Interviewer: The target is a type II toxin-antitoxin system RelE/ParE family toxin: MAVRIFKNAWFERFTRKQRIADAALVDAVRRAERGQIDADLGGGVIKQRVARAGQGKSGGYRTIILFRLEQRAFFVFGFAKSEQANIEDGEEALFKKMAKELLALSDAQMAVLIGKGRFSEVEDGEEV

The starting design is a 90-residue minibinder: LTKAEKSRLAKRYYRAFNLLLYRYQQKKNFGWQPDPADVAEDEAGMDEADEALIAEDKEESEGYTALEHLQAAVDYWLLAIRLLTADADQ

Co-folded model of the target and the binder:
Amino acid sequence: MAVRIFKNAWFERFTRKQRIADAALVDAVRRAERGQIDADLGGGVIKQRVARAGQGKSGGYRTIILFRLEQRAFFVFGFAKSEQANIEDGEEALFKKMAKELLALSDAQMAVLIGKGRFSEVEDGEEV
Amino acid sequence: LTKAEKSRLAKRYYRAFNLLLYRYQQKKNFGWQPDPADVAEDEAGMDEADEALIAEDKEESEGYTALEHLQAAVDYWLLAIRLLTADADQ
């Protein structure tokens, strides 16, 4: 079954400012479902490349996705692609802490977070 | 705490998360800056007591490493998430 995709509220602001289309987020998760993961950090945390809308070729973003196959993917952080941008081991551990909390949530708990605006679901539309 | 009080407290924690996460990004030099309007929006929702507390935390956190900023951000985020989900039907 297709993984359900979510953005946290901070990431929503990031994608809006950086003009990252939902279709690019869907593509990143579908690649991960096929085993095409740019960096697997462990503990349900992956780092995945996301293309910039309308540019595609030279620019891009790295995103931190809290991912579990056949369940959910949560985009929780992103940064511009650069040779100097990197996530250190201690920082990875903190994202894993977020993953442990989020990947354990029930559907009812997730619905509350959506209703409070803490997450929004990305729809996998036909023209993504 | 009532449902409304929990929601308001969770908003406070999430605003702290946003501000600390922006500082983490600045310390890491990730090649972009937060939109000042978003930062101002986060700050504008605080009452007087919240503003005083954040001002003290802001001054204290100036010495934080990038890791310490992210640690504090994640702690506030977890507090907000747990507060909002504690009463949800399972």

Designer: All structures and changes in binding here are predictions, not measurements.

Interviewer: The first mutant changes the binder's W to M at position 77, where the tryptophan in helix 4 rests on target M98 and L102. Does that hurt or help predicted binding?

Designer: Neither, so the starting design remains the template. Methionine keeps M98 but loses L102, which binder I81 picks up, perhaps compensating.

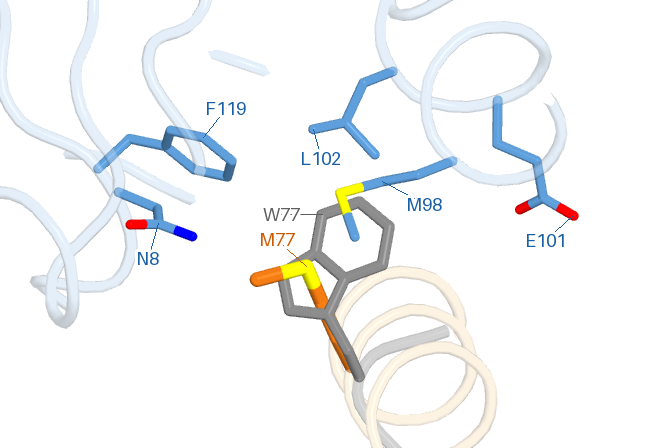
W to M at position 77, with the old side chain gray, the new one orange, and target residues including M98 and L102 blue. These views use one predicted model apiece and draw its polar contacts as dashes; the discussion ignores those that don't recur across predictions.

Interviewer: Binder D38, in helix 2, touches target R13 and forms a salt bridge with R16. Does D to E at position 38 raise predicted binding?

Designer: It doesn't; binding is flat. The longer acid keeps both contacts, so either length seems to serve.

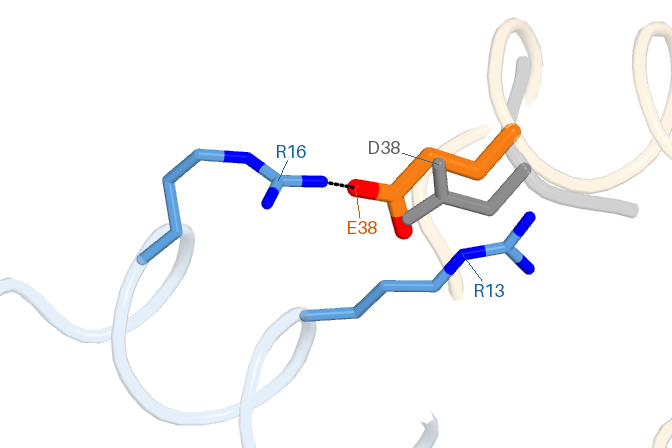
D to E at position 38, beside target R13 and R16.

Interviewer: Binder L84, in helix 4, lies against target L113, K116 and R118. Is L to D at position 84 a gain-of-affinity edit?

Designer: Yes, predicted affinity improves, and this becomes the template. Aspartate still touches L113 and K116 and adds a salt bridge to K116. An acid probably suits this positive patch, though distant contacts also shift.

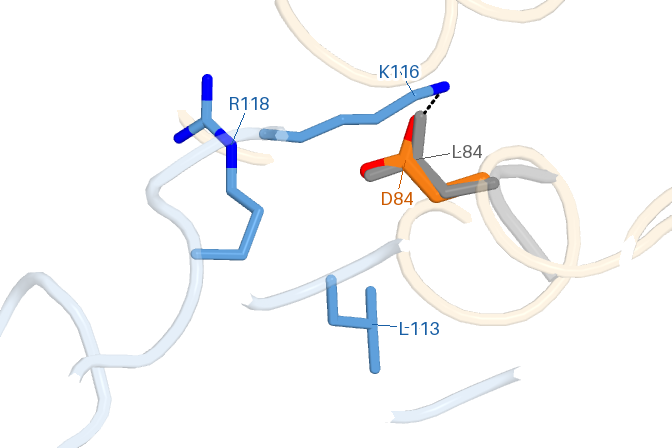
L to D at position 84, with target L113, K116 and R118.

Interviewer: Binder E41, in helix 2, has a salt bridge to target R13. Does E to V at position 41 hurt or help?

Designer: It hurts predicted binding, so glutamate stays. Valine only grazes R13, and binder N29 loses target Q84 and A85. A branched, greasy residue may suit this charged stretch of helix poorly, but the cause is uncertain.

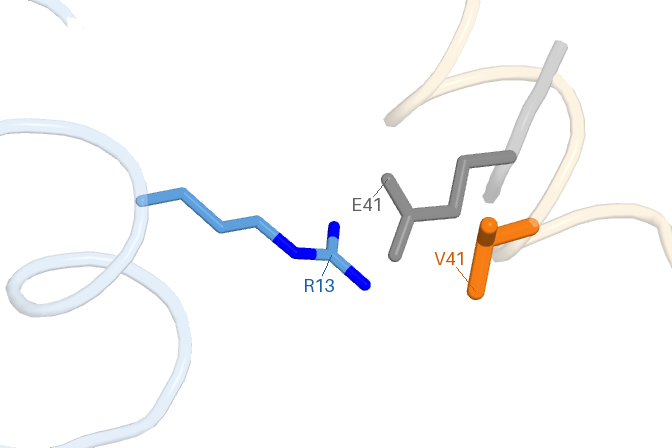
E to V at position 41, with target R13.

Interviewer: Binder Q25, in helix 1, touches target F77. Does Q to M at position 25 raise binding?

Designer: It doesn't; modelled binding is level. Methionine reaches target W10 as well as F77, but neighbouring binder residues lose contacts, possibly offsetting that.

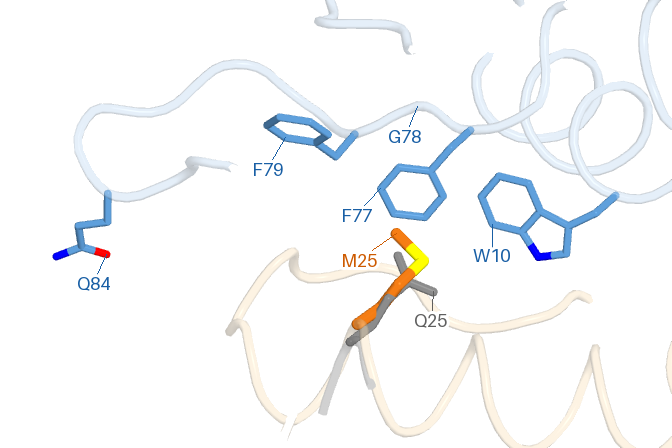
Q to M at position 25, near target W10, F77 and F79.

Interviewer: Take L to M at position 21 together with D to V at position 57. Binder L21, in helix 1, sits on target W10 and F77, while D57, in helix 3, has no lasting target contact. Is there an affinity gain?

Designer: Yes, computed affinity improves, and both edits enter the template. Methionine meets the same rings, perhaps fitting them better through its flexibility, while valine stays out of the interface. Neither edit can be credited alone.

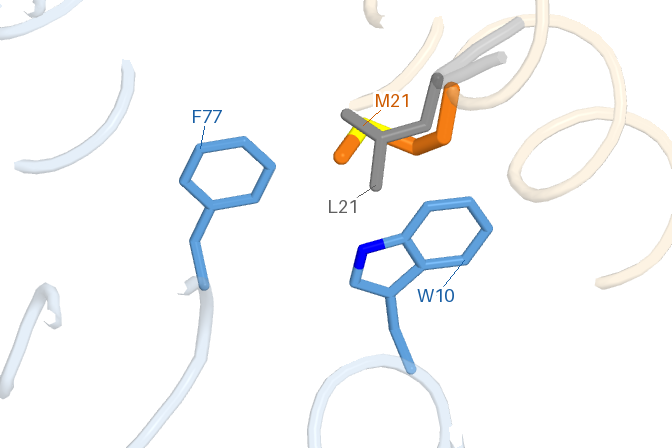
L to M at position 21, with target W10 and F77.

Interviewer: Binder K11, in helix 1, just brushes target R118. Does K to R at position 11 hurt or help?

Designer: Neither, in the prediction. Arginine keeps the charge and the marginal contact, so probably little changes.

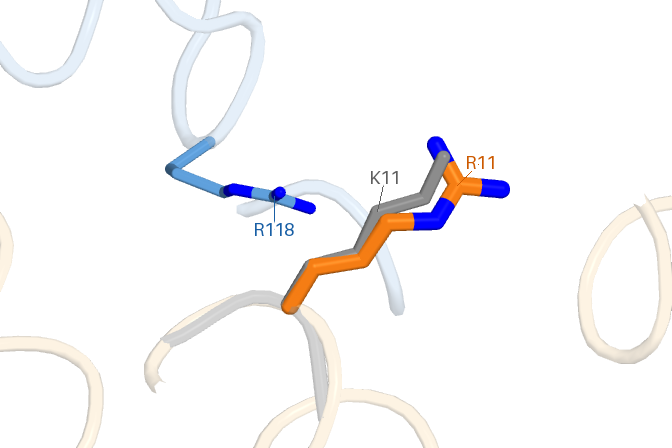
K to R at position 11, with target R118.

Interviewer: Binder Q71, in helix 4, leans on target L94. Does Q to K at position 71 raise binding?

Designer: No, predicted binding is flat. Lysine also touches L94, presumably through its hydrocarbon stem.

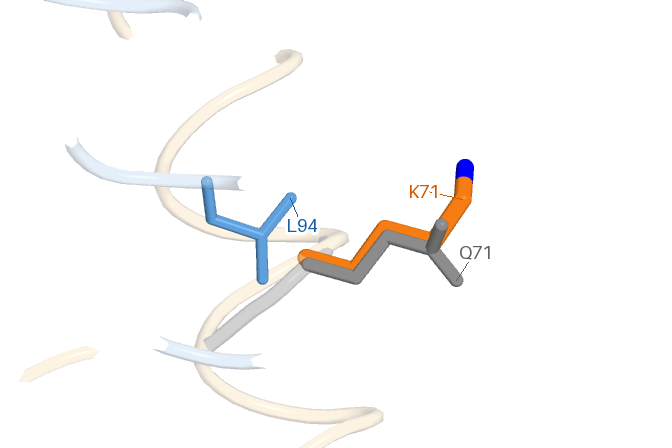
Q to K at position 71, beside target L94.

Interviewer: In binder helix 1, N18 touches target W10. Binder K28 touches target Q84 and A85, hydrogen-bonds to the N86 backbone and pairs with E91. Does affinity gain from N to L at position 18 plus K to R at position 28?

Designer: No, computed affinity is unchanged. Leucine still meets W10, while arginine keeps the N86 and E91 links and bonds to the Q84 backbone. Together they seem to fill much the same roles.

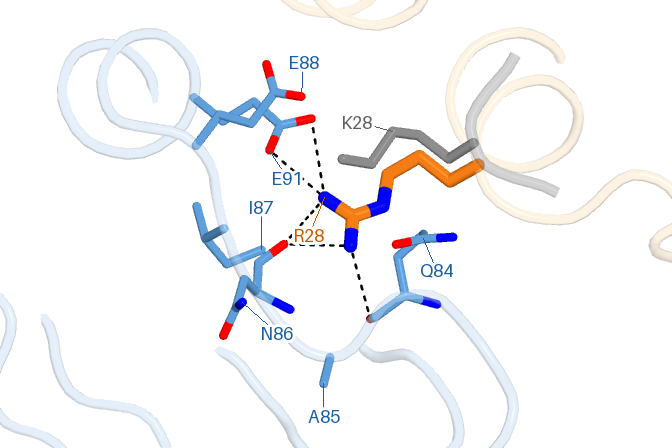
K to R at position 28, near target Q84, N86 and E91.

Interviewer: Binder Y14, in helix 1, lies against target R118. Does Y to F at position 14 hurt or help?

Designer: Neither, as modelled. Phenylalanine keeps that contact, suggesting the hydroxyl is dispensable.

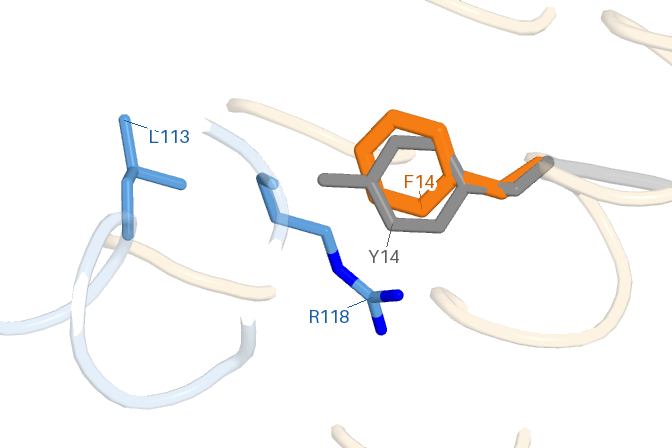
Y to F at position 14, with target L113 and R118.

Interviewer: The template still has Y14 on target R118 and Q71 on target L94. Does Y to F at position 14 with Q to S at position 71 raise binding?

Designer: It doesn't; predicted binding holds steady. Both contacts persist, so position 71 apparently tolerates a short side chain too.

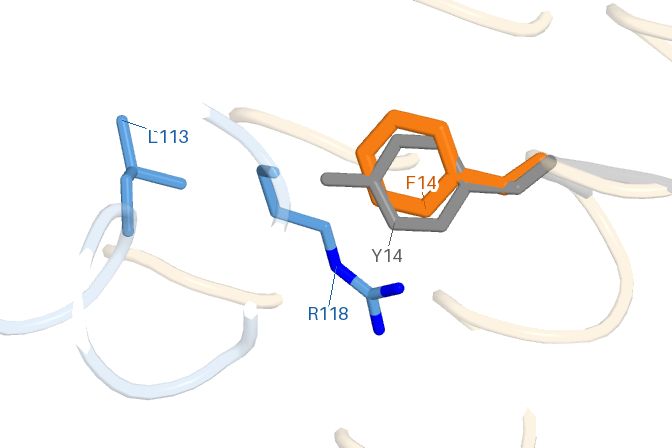
Y to F at position 14 in the double mutant, with target L113 and R118.

Interviewer: Back to binder E41 and its salt bridge with target R13. Is E to D at position 41 a gain-of-affinity edit?

Designer: No, expected affinity is unchanged. The shorter acid makes no stable target contact, so losing the bridge probably doesn't explain the valine result by itself.

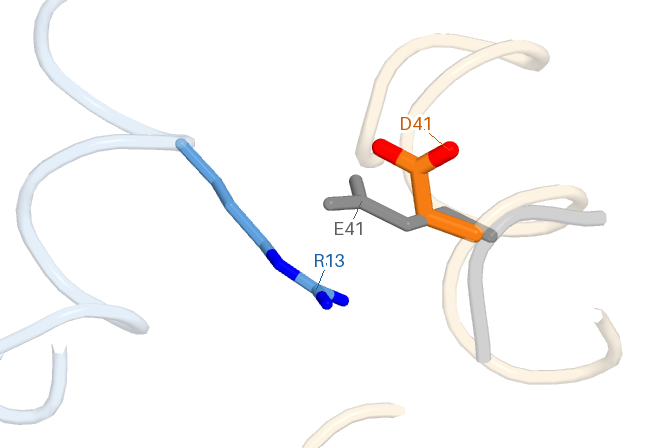
E to D at position 41, with target R13.

Interviewer: And does reversing the charge facing target R13, with E to R at position 41, hurt or help?

Designer: Neither, by prediction. The bridge goes and arginine sits near the positive target R16. The contacts don't explain why that is tolerated.

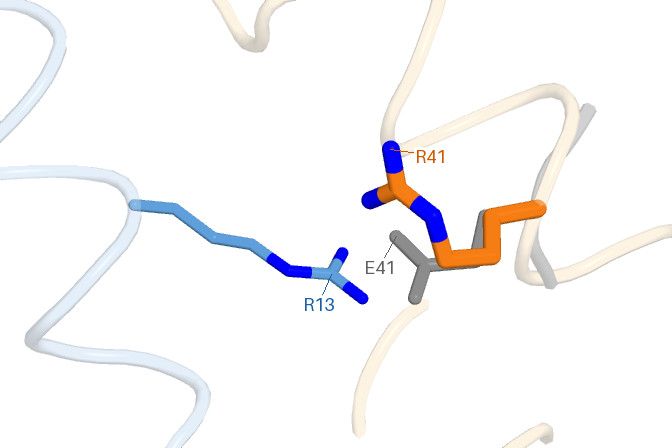
E to R at position 41, with target R13.

Interviewer: Binder A88, in the tail after helix 4, touches target Q109. Does A to Q at position 88 raise binding?

Designer: No, computed binding is flat. Glutamine also reaches target V112, but contact from a potentially mobile tail may be worth little.

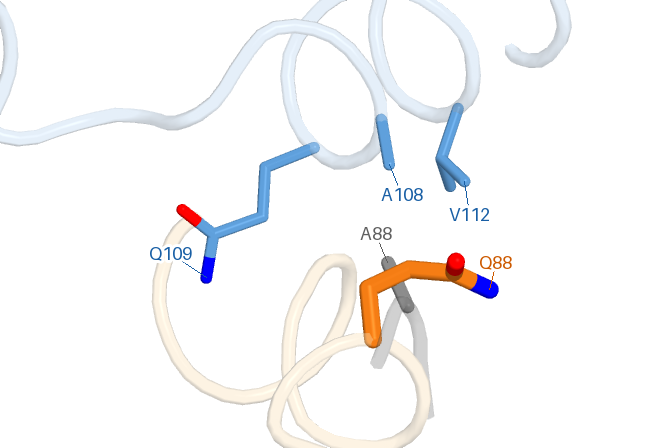
A to Q at position 88, near target A108, Q109 and V112.

Interviewer: In the current template, W77 touches target M98, L102 and F119. Is W to Y at position 77 a gain-of-affinity edit?

Designer: Yes, predicted affinity improves, and the template takes it. Tyrosine keeps M98 and L102 and hydrogen-bonds to target N8. Binder L78 now reaches M98, and binder I81 reaches L102. The smaller ring may let the helix settle better, with possible help from the hydroxyl.

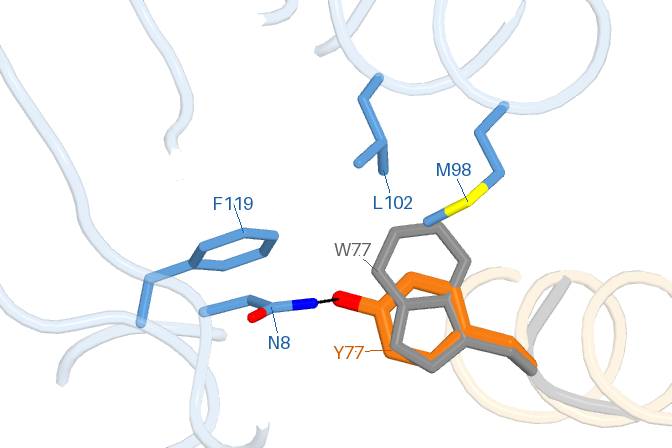
W to Y at position 77, with target N8, M98, L102 and F119.

Interviewer: Binder Y24, in helix 1, touches target F77 and E91, hydrogen-bonding to the latter. Does Y to F at position 24 hurt or help?

Designer: Neither, in the model. The hydrogen bond disappears but the packing remains, suggesting the hydroxyl adds little.

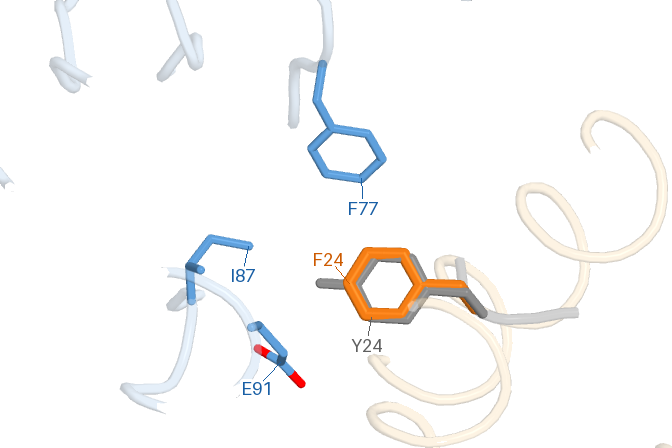
Y to F at position 24, with target F77, I87 and E91.

Interviewer: Binder Y22, in helix 1, touches target W10 and hydrogen-bonds to R13. The binder's loop residue W32 rests on target R13, F14 and K17. Does Y to R at position 22 with W to Y at position 32 raise binding?

Designer: It doesn't; predicted binding is about the same. Arginine keeps W10 but approaches the like-charged R13, and the new tyrosine has no consistent contact. Why this costs nothing is unclear.

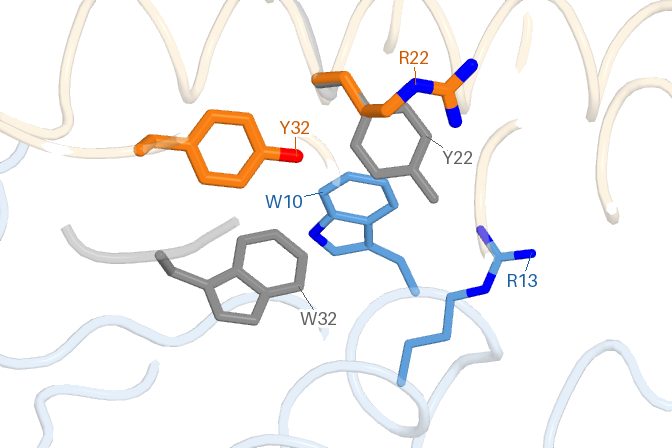
Y to R at position 22 and W to Y at position 32, with target W10 and R13 and the old binder overlaid on the new pose.

Interviewer: The template retains W32 on target R13, F14 and K17, and Q71 on target L94. Does W to Y at position 32 with Q to K at position 71 bring an affinity gain?

Designer: No, modelled affinity is unchanged. Here tyrosine touches target W10, F14 and K17, and lysine keeps L94. Binder Y77 loses its bond to target N8, so that bond may not be essential.

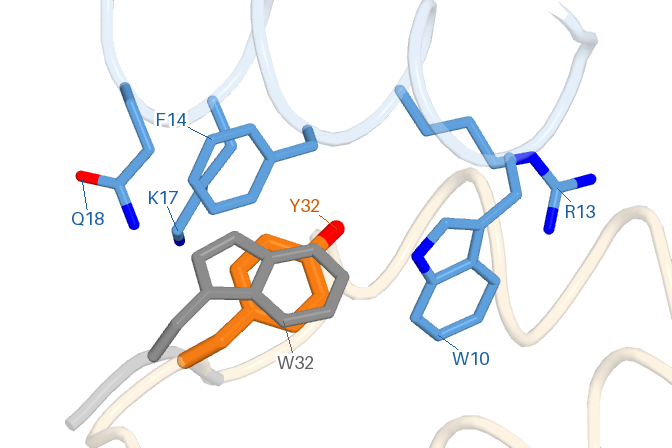
W to Y at position 32, near target W10, R13, F14 and K17.

Interviewer: Which design comes out best overall?

Designer: The one with L to M at position 21, D to V at position 57, W to Y at position 77 and L to D at position 84. It is predicted to bind far better than the start, with a confidently modelled interface: LTKAEKSRLAKRYYRAFNLLMYRYQQKKNFGWQPDPADVAEDEAGMDEADEALIAEVKEESEGYTALEHLQAAVDYYLLAIRLDTADADQ

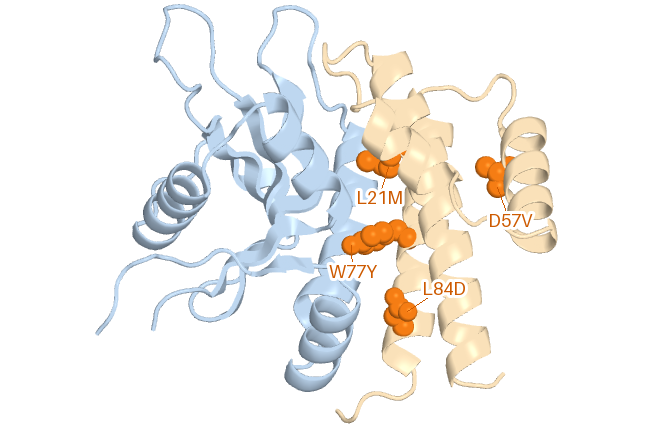
The final complex, with the target pale blue, the binder pale orange, and side chains that differ from the start as orange spheres.

Interviewer: So what does this target want from a binder?

Designer: The predictions favor two hydrophobic patches edged with complementary charges. Binder F17, M21, Y24 and F30 supply aromatic or flexible nonpolar side chains around target W10, F77 and F79. In helix 4, binder L70, V74, Y77, L78 and I81 cover target L94, M98 and L102, with tyrosine preferred over tryptophan or methionine at 77.

At the edges, they favor aspartate over leucine at binder position 84, facing target K116 and R118. Binder K28 pairs with target E88 and E91, and binder D38 and D42 with target R16 and R13. Methionine at 21 is supported only alongside valine at 57.

Binder positions 11, 14, 71 and 88 look tolerant, and an extra contact alone often brings no predicted gain. The edit to avoid is valine at 41, where the predictions prefer a charged side chain of either sign.